The target was a transcriptional regulator of the ArsR family from Bacillus, and the chain modelled here may be only one domain of it. Regulators of this family are typically DNA-binding repressors, many of which respond to metal ions.

Target sequence: MQKTILEMEKVSSILKLLGDKTRLAMMRMVYEQEYCVCNFVDIFKMSQPSISQHVRKLKDAGLVTEERRGQWIYYSMNTESEYYELVQDVIRHVDLPEGAITCDDNCCN

The binder was a minibinder of 81 residues, and the sequence from which all the others descended was this.

Starting design: NLEEIQDQLTDIMNQFAFLRQAVREKLEKTGNPAYERLLEAIKAIMRLGKEDGLSEEESRAFLAYLQGQMALYQREFAALQ

The two are predicted to dock like this:
Amino acid sequence: MQKTILEMEKVSSILKLLGDKTRLAMMRMVYEQEYCVCNFVDIFKMSQPSISQHVRKLKDAGLVTEERRGQWIYYSMNTESEYYELVQDVIRHVDLPEGAITCDDNCCN
Amino acid sequence: NLEEIQDQLTDIMNQFAFLRQAVREKLEKTGNPAYERLLEAIKAIMRLGKEDGLSEEESRAFLAYLQGQMALYQREFAALQ
């Protein structure tokens, strides 16, 4: 089996990002399906700037991708990230946050 | 520029999502149908966020419209409480 070796500092950085409960939950969610910030607002009940800051940190680390559809931005797991398997290894230990599966109101719906 | 206006449009759409959640919680707690009407109005505004391909001028007009609607619905929400 091939071993993928990652830089120590990068792994430490990713783990620090995922050490935040909100970002950990967001990564667990986008592993299952895409989500918009409005979905995160409904689930986490935080301020819009706080949600946006968390998502930006994940995007800047290359852990999520975004797609603009009209005025909405949808976020998905970045399966092309070199840290994809590391992220999977972390998030497999937690369940979806309450309400994530039953969110039937997308921003555009 | 267009990119900045698009960012503002996304931001105000996310603000409508926040307002929707707040109104939804009040509807659940009170059952007051005025909250239901407000909730449906906000959801209708959020569906307008699907509009794609707007020029810079169209985007500025849309942003001004949404800012007016946000102020209106925030006042209506406050008046119900």

In its modelled complex, the starting design met the target mainly through its first helix, with further contacts from the second helix and the loop after it. Near the beginning of helix 1, the binder's Asp7 formed a salt bridge with the target's Arg68. Thr10 hydrogen-bonded to the same arginine and to the backbone of the target's Gln71, and also touched Ile73. Leu9 rested on Gln71, while Asp11 hydrogen-bonded to Gln48. Further along, Met13 met the target's Trp72, Asn14 met Val37, Ala17 met Cys38 and Phe18 met Val41. Arg20 and Arg24 both formed salt bridges with the target's Asp42. From helix 2, Met46 covered Trp72 and Cys107 and hydrogen-bonded to Trp72 through its own backbone, Arg47 lay against Asn109, and Lys50 reached Cys108. The backbones of Gly49 and Glu51 both hydrogen-bonded to Gln71, and Asp52 sat on Gly70. The surface was therefore mixed: nonpolar around Val37, Cys38, Val41 and Trp72, with charged and polar residues nearby.

Everything reported here, structures and rankings alike, was computed by modelling the complexes and judging their interfaces; nothing was measured. Each mutant was compared with the best sequence reached so far, called the parent sequence, and its replacements were carried forward only if it ranked better.

The first mutant carried N14I, in the middle of helix 1, and it was predicted to bind more tightly than the parent sequence. Asn14 had rested on the target's Val37; Ile14 kept that contact and added Gln48, while the neighbouring Ala17 gained Val41. A nonpolar side chain probably suited the surface beside Val37 better than a polar amide. Ile14 was carried forward.

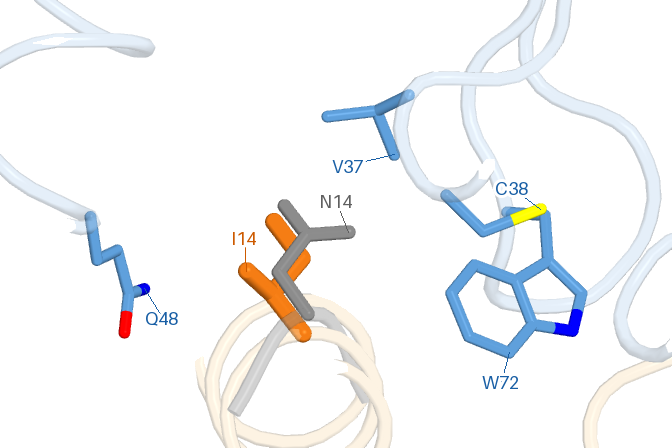
Close-up of N14I near the target's Val37, Cys38, Gln48 and Trp72, with the old side chain in gray, the new one in orange and the target's residues in blue. These views use one predicted model apiece and draw its polar contacts as dashes; the description keeps to bonds found in a majority of the models.

The second mutant combined E51Q and L54F, both in the loop after helix 2, and its predicted affinity was essentially unchanged. Residue 51 still hydrogen-bonded to the target's Gln71 through its backbone, and residue 54 only grazed Gln71 before and after. Since the contact at position 51 came from the backbone, the loss of the side chain's charge may have mattered little. The parent sequence stayed as it was.

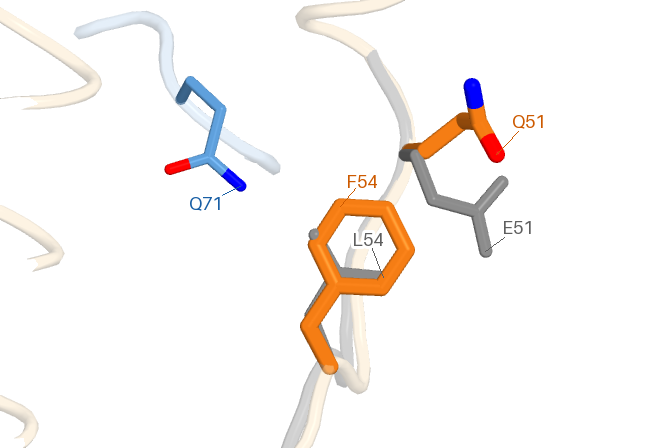
Close-up of E51Q and L54F beside the target's Gln71.

L54E, a single replacement in the same loop, ranked worse than the parent sequence. Glu54 lost even the slight touch on the target's Gln71. Nearby, Met46 let go of Cys107 and Asp52 of Gly70, although Lys43 gained a contact with Asn109. The new negative charge found no partner on the target, which may be why it was less welcome than a nonpolar side chain. Leu54 was kept.

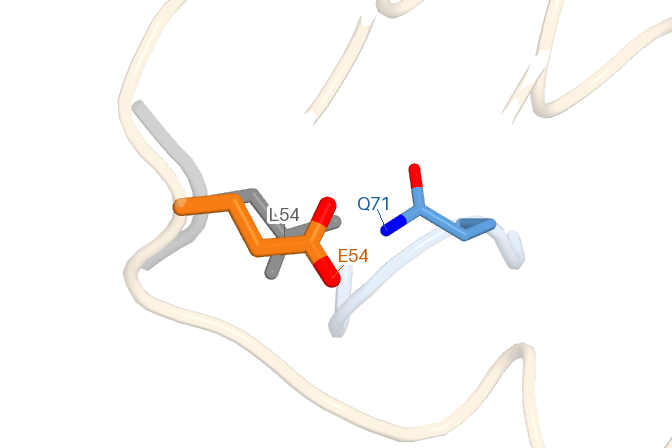
Close-up of L54E beside the target's Gln71.

Q21V, on helix 1, outperformed the parent sequence in silico. Gln21 had only skimmed the target's Val41, Asp42 and Lys45, whereas Val21 settled firmly against Val41. The likely reason was the match between two nonpolar side chains. Val21 joined Ile14 in the parent sequence.

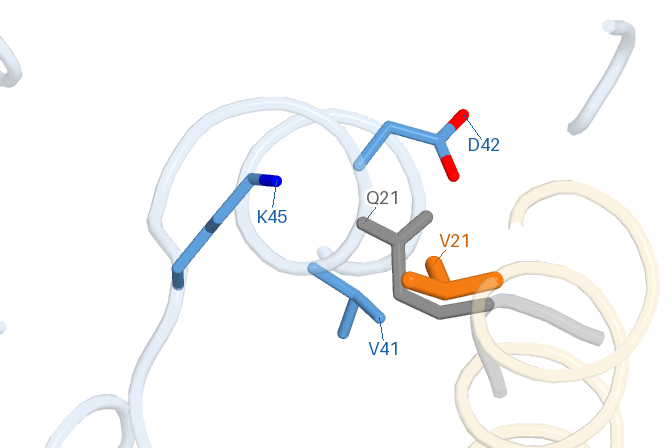
Close-up of Q21V near the target's Val41, Asp42 and Lys45.

With F18L, one helical turn after Ile14 on helix 1, predicted affinity stayed level. Phe18 had covered the target's Val41, Ser47, Gln48 and Ile51, while Leu18 covered Val41, Lys45 and Met46. Val21 gained Lys45, and the salt bridge between the binder's Glu25 and Lys45 disappeared. One nonpolar side chain seems to have stood in adequately for another. Phe18 remained.

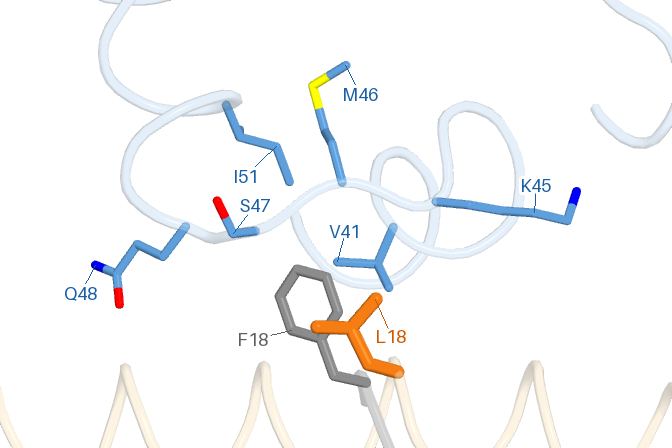
Close-up of F18L near the target's Val41, Lys45, Met46, Ser47, Gln48 and Ile51.

F18Q, at the same position, also ranked level with the parent sequence. Gln18 made only glancing contact with the target's Val41, Met46, Ser47 and Gln48, far less than the phenylalanine had, though Val21 again picked up Lys45. The lack of any penalty suggests that the aromatic ring contributed little to the predicted binding. Phe18 was retained.

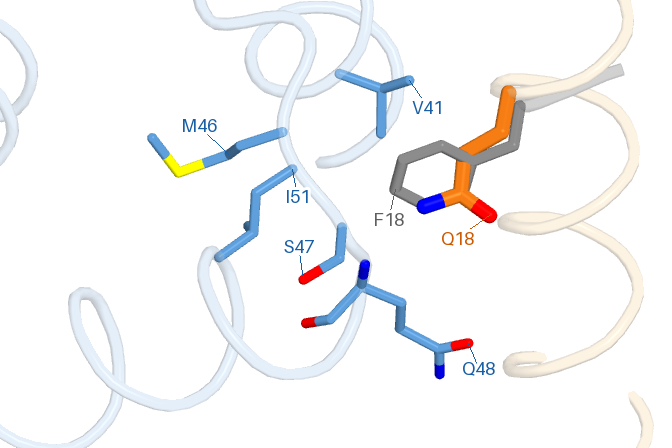
Close-up of F18Q near the target's Val41, Met46, Ser47, Gln48 and Ile51.

The mutant pairing D7E with F18K, both on helix 1, was predicted to bind much more weakly. Glu7 no longer formed the salt bridge that Asp7 had made with the target's Arg68, and Lys18 kept only a faint touch on Val41, while Val21 gained Lys45. A positive charge at position 18 may have been unwelcome close to the target's Lys45, but the two replacements were not separated, so neither can be blamed alone. Both were dropped.

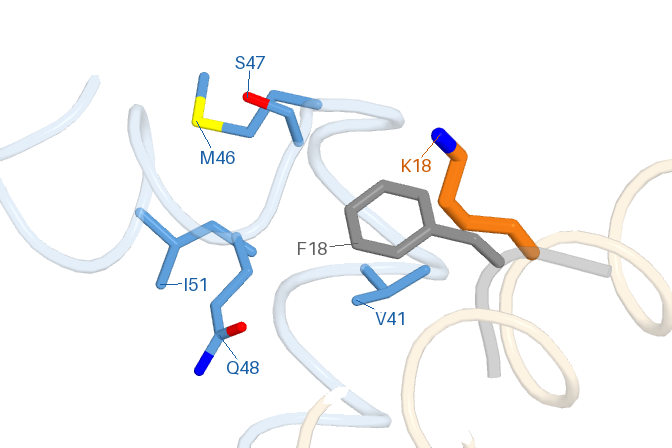
Close-up of F18K near the target's Val41, Met46, Ser47, Gln48 and Ile51.

I14F, which put an aromatic ring where the carried-forward isoleucine sat, underperformed the parent sequence in silico. Phe14 touched more of the target than Ile14 had, adding Val41 and Ile51 to Val37 and Gln48. Around it, however, Phe18 lost Gln48 and Glu25 lost its salt bridge with Lys45, while Val21 gained Lys45. The larger side chain may have been too bulky for this spot. Ile14 stayed.

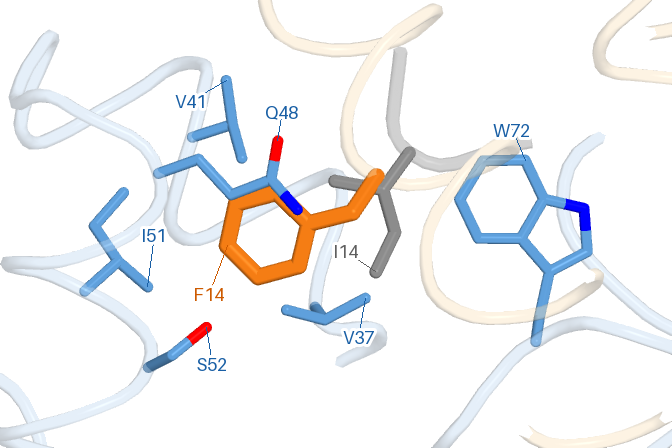
Close-up of I14F near the target's Val37, Val41, Gln48, Ile51, Ser52 and Trp72.

M46F, on helix 2, lowered the ranking by a wide margin. Phe46 still lay on the target's Trp72 and still hydrogen-bonded to it through the backbone, just as Met46 had. The only other change was the loss of the salt bridge between Glu25 and Lys45, which F18L had also lost without any penalty. The contacts therefore do not explain the size of the drop; a poorer fit of the stiffer ring is one possibility. Met46 was kept.

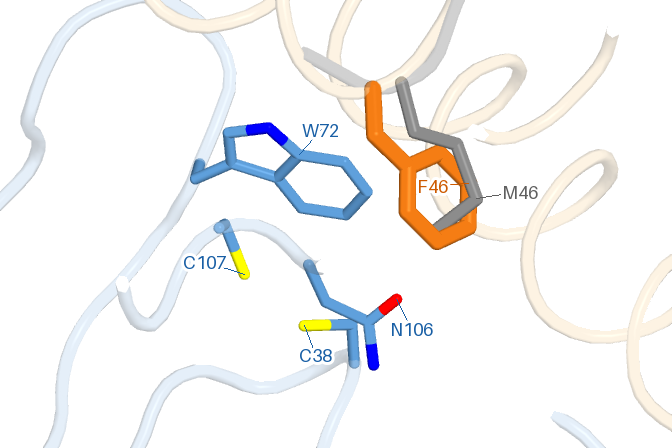
Close-up of M46F near the target's Cys38, Trp72, Asn106 and Cys107.

In the mutant with E51P in the loop and F62Y on helix 3, predicted affinity was far lower. In the parent sequence, Glu51 hydrogen-bonded to the target's Gln71 through its backbone and Phe62 just reached the same glutamine. The mutant's modelled complex was too uncertain for its contacts to be read. Proline restricts the backbone, which may have harmed a position that worked through its backbone, but the share of F62Y is unknown. Neither replacement was adopted.

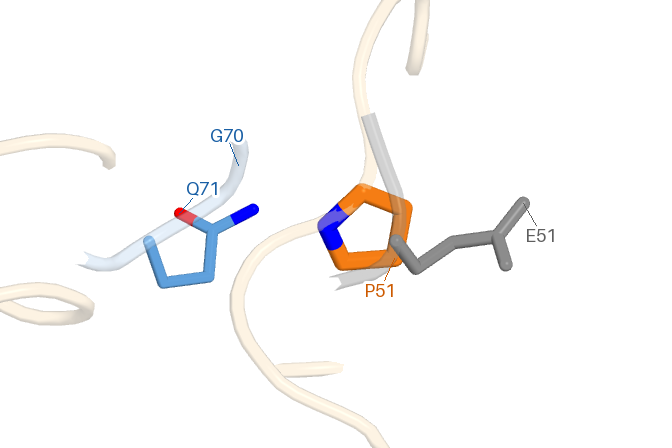
E51P laid onto the earlier design's pose, near the target's Gly70 and Gln71.

D11M, early in helix 1, made no real difference to the predicted affinity. Asp11 only brushed the target's Gln48 in the parent sequence, and Met11 did the same; the salt bridge between Glu25 and Lys45 was lost once more. With so little contact on either side of the change, the side chain's charge probably counted for little. Asp11 remained.

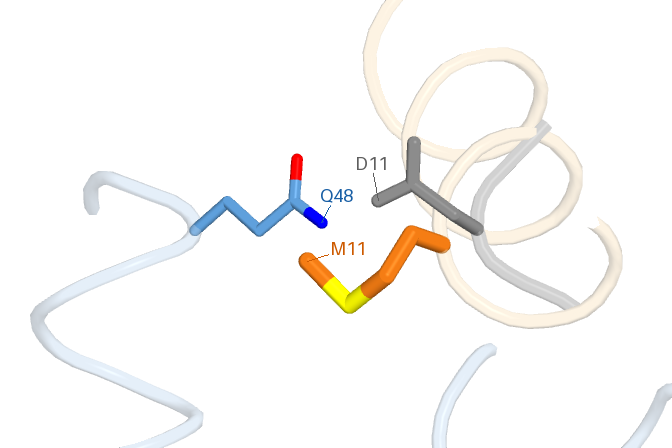
Close-up of D11M beside the target's Gln48.

K50R and E51K, at the end of helix 2 and the start of the loop, together left the ranking about where it was. Lys50 had lightly touched the target's Gly70, Trp72, Asp105 and Asn106, while Arg50 lay more firmly on Cys108 and Asn109. Lys51 preserved the backbone hydrogen bond to Gln71. Because both residues at position 50 were positively charged, that exchange was perhaps a mild one. The parent sequence did not change.

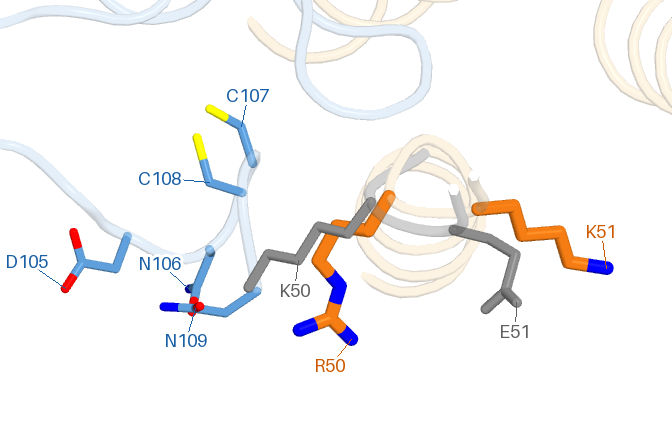
Close-up of K50R and E51K near the target's Asp105, Asn106, Cys107, Cys108 and Asn109.

A17F, at the centre of helix 1, was predicted to bind much more weakly than the parent sequence. Ala17 had rested on the target's Val41; Phe17 rested on Cys38 instead. The wider cost was heavy, as Arg20 and Arg24 both lost their salt bridges with Asp42 and Val21 lost Val41. A large ring in place of a methyl group probably left too little room for the helix to sit as before. Ala17 was kept.

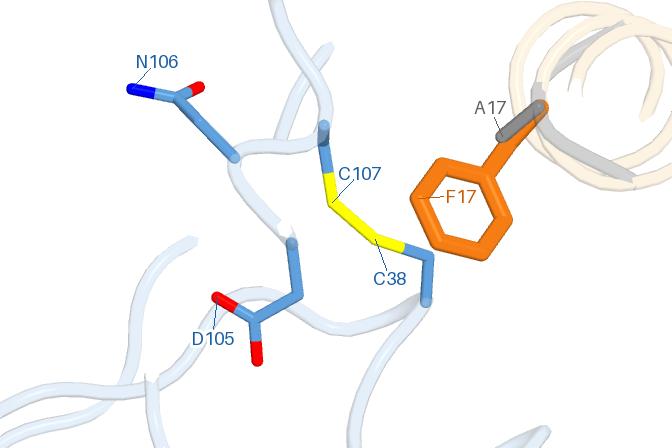
Close-up of A17F near the target's Cys38, Asp105, Asn106 and Cys107, with the old binder laid onto the new pose.

L9F, near the start of helix 1, also ranked far worse. Phe9 still lay against the target's Gln71, as Leu9 had, and Gln6 gained Arg68 while Met13 gained Gln71. Against this, Asp7 lost its salt bridge with Arg68, Thr10 its hydrogen bond to the backbone of Gln71, and Val21 its contact with Val41. The bulkier ring may have disturbed its neighbours more than it helped. Leu9 stayed.

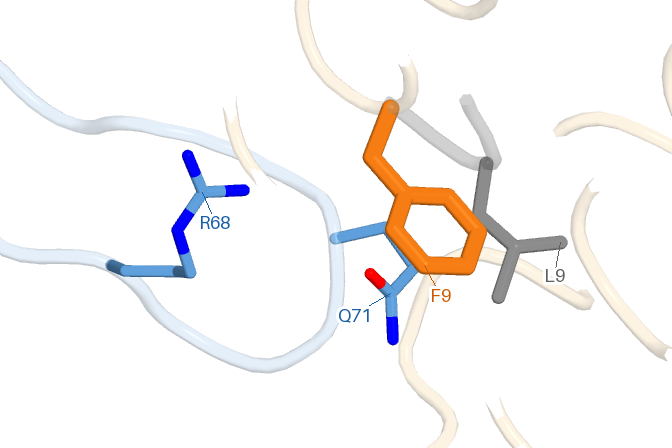
Close-up of L9F near the target's Arg68 and Gln71.

T10S and R20Y, both on helix 1, together gave a lower predicted affinity. Ser10 reproduced every contact of Thr10, with Arg68, the backbone of Gln71 and Ile73. Tyr20, by contrast, had no lasting contact with the target, where Arg20 had formed a salt bridge with Asp42. Glu25 also lost Lys45, although Met13, Ala17 and Lys43 gained contacts with Gln71, Trp72 and the backbone of Asn109. Losing a charge pair is the likelier cause, but the replacements were not tested apart. Both were rejected.

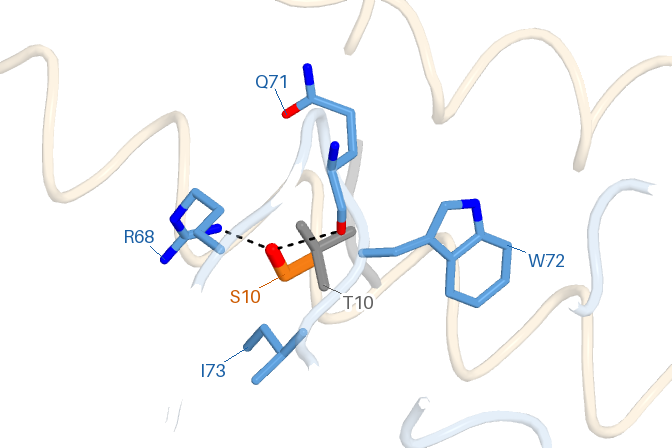
Close-up of T10S near the target's Arg68, Gln71, Trp72 and Ile73.

The mutant with T10P and A22Q, again on helix 1, ranked far better than the parent sequence. Pro10 gave up the hydrogen bonds of Thr10 but lay against the target's Arg68, Gln71 and Ile73. Asp11 and Gln15 now rested on Gln48, and Met13 on Gln71. These gains came despite the loss of the salt bridges from Asp7 to Arg68 and from Glu25 to Lys45, and of Phe18's contact with Gln48. Residue 22 had no steady contact with the target before or after. Proline's compact, nonpolar ring may have suited the surface near Ile73, though the pair was never split. Both replacements were carried forward.

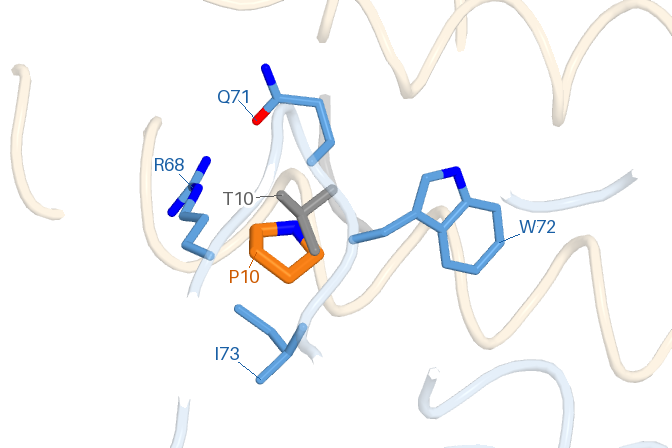
Close-up of T10P near the target's Arg68, Gln71, Trp72 and Ile73.

F18A, tested in this new parent sequence, was predicted to bind about equally well. Phe18 had covered the target's Val41, Lys45, Met46 and Ser47, whereas Ala18 barely met Val41 and Met46. Gln15 gained a hydrogen bond to Gln48, which may have offset part of the lost surface. Phe18 was retained.

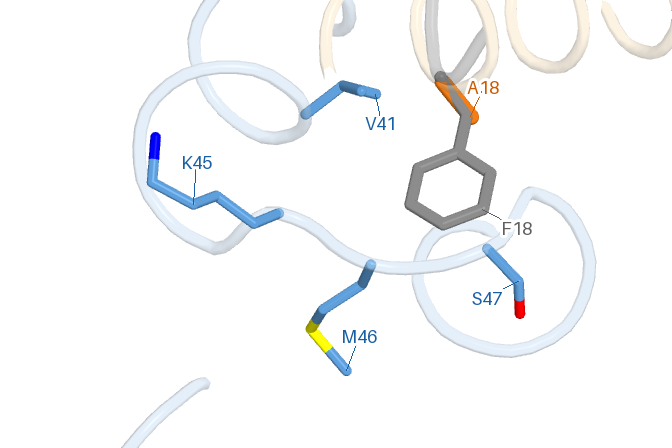
Close-up of F18A near the target's Val41, Lys45, Met46 and Ser47.

Q15K, on helix 1, likewise ranked level with the parent sequence. Both Gln15 and Lys15 lay against the target's Gln48. Each is a long, polar side chain, which may be why the added charge changed so little. Gln15 remained.

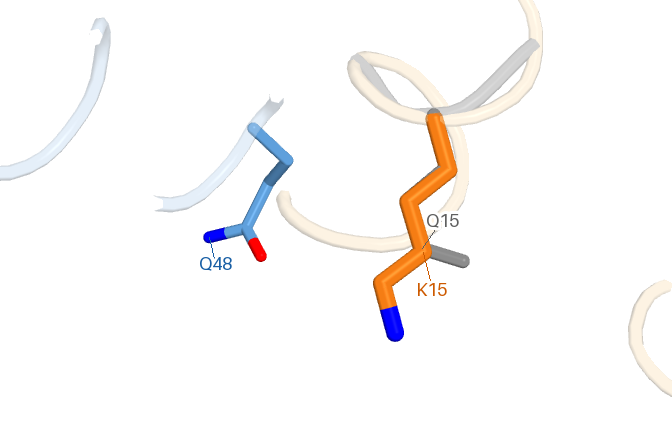
Close-up of Q15K beside the target's Gln48.

The mutant joining A17Y on helix 1 to D52E in the loop was predicted to bind much more weakly. Tyr17 kept the contacts of Ala17 with the target's Cys38 and Val41 and added Asp42, while Glu52 moved from Gly70 to Arg69. Asp11 and Gln15 both lost Gln48, and Phe18 lost Lys45. The bulk of the tyrosine may have disturbed the helix, as the result with A17F would suggest, but the part played by D52E was not isolated. The parent sequence was left unchanged.

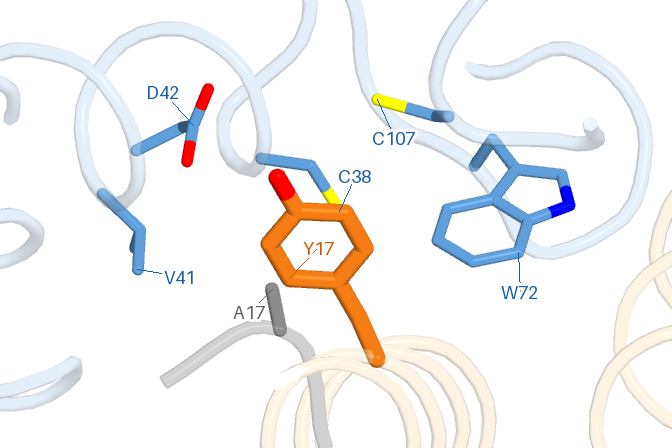
Close-up of A17Y near the target's Cys38, Val41, Asp42, Trp72 and Cys107.

The best design overall was thus the parent sequence carrying N14I, Q21V, T10P and A22Q, which ranked far better than the starting design.

Final design: NLEEIQDQLPDIMIQFAFLRVQVREKLEKTGNPAYERLLEAIKAIMRLGKEDGLSEEESRAFLAYLQGQMALYQREFAALQ

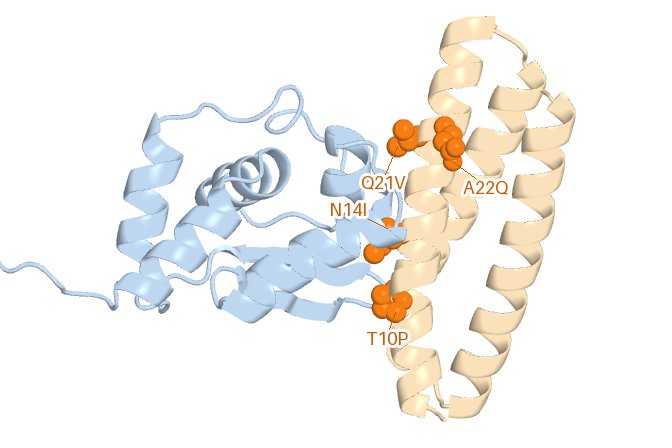
The whole final complex, with the target in pale blue, the binder in pale orange and the side chains that differ from the starting design shown as orange spheres.

Its interface was modelled with confidence, though whether it truly binds remains unknown. Taken together, the predictions favoured a binder whose first helix lies closely along the target's nonpolar residues. Position 14 favoured a mid-sized nonpolar side chain: isoleucine ranked above both asparagine and phenylalanine beside Val37. Position 21 favoured valine over glutamine against Val41. Position 10 favoured proline near Arg68, Gln71 and Ile73, with the reservation that it arrived together with A22Q. Position 17 called for a small residue, since phenylalanine alone was heavily penalised and tyrosine fared as badly alongside D52E. Leucine at position 9 and methionine at position 46 were each strongly preferred to phenylalanine, so extra aromatic bulk was best avoided at these points.

At the polar edge, the predictions favoured keeping Arg20 opposite the target's Asp42, although its replacement was tested only together with T10S; Arg24, which shared that partner, was never varied. At position 51, the backbone contact with Gln71 appeared to matter more than the side chain: glutamine and lysine were tolerated in paired mutants, while the pair containing proline failed badly. Glutamate was disfavoured at position 54. Other places were forgiving. Position 18 accepted leucine, glutamine or alanine, but lysine there, combined with D7E, ranked far worse. Methionine at position 11 and lysine at position 15 changed little, as did arginine at position 50 when paired with E51K. For this target, then, the predictions favoured a close nonpolar fit on helix 1, positive charge facing Asp42 and an undisturbed backbone at Gln71, rather than simply larger side chains or more contacts.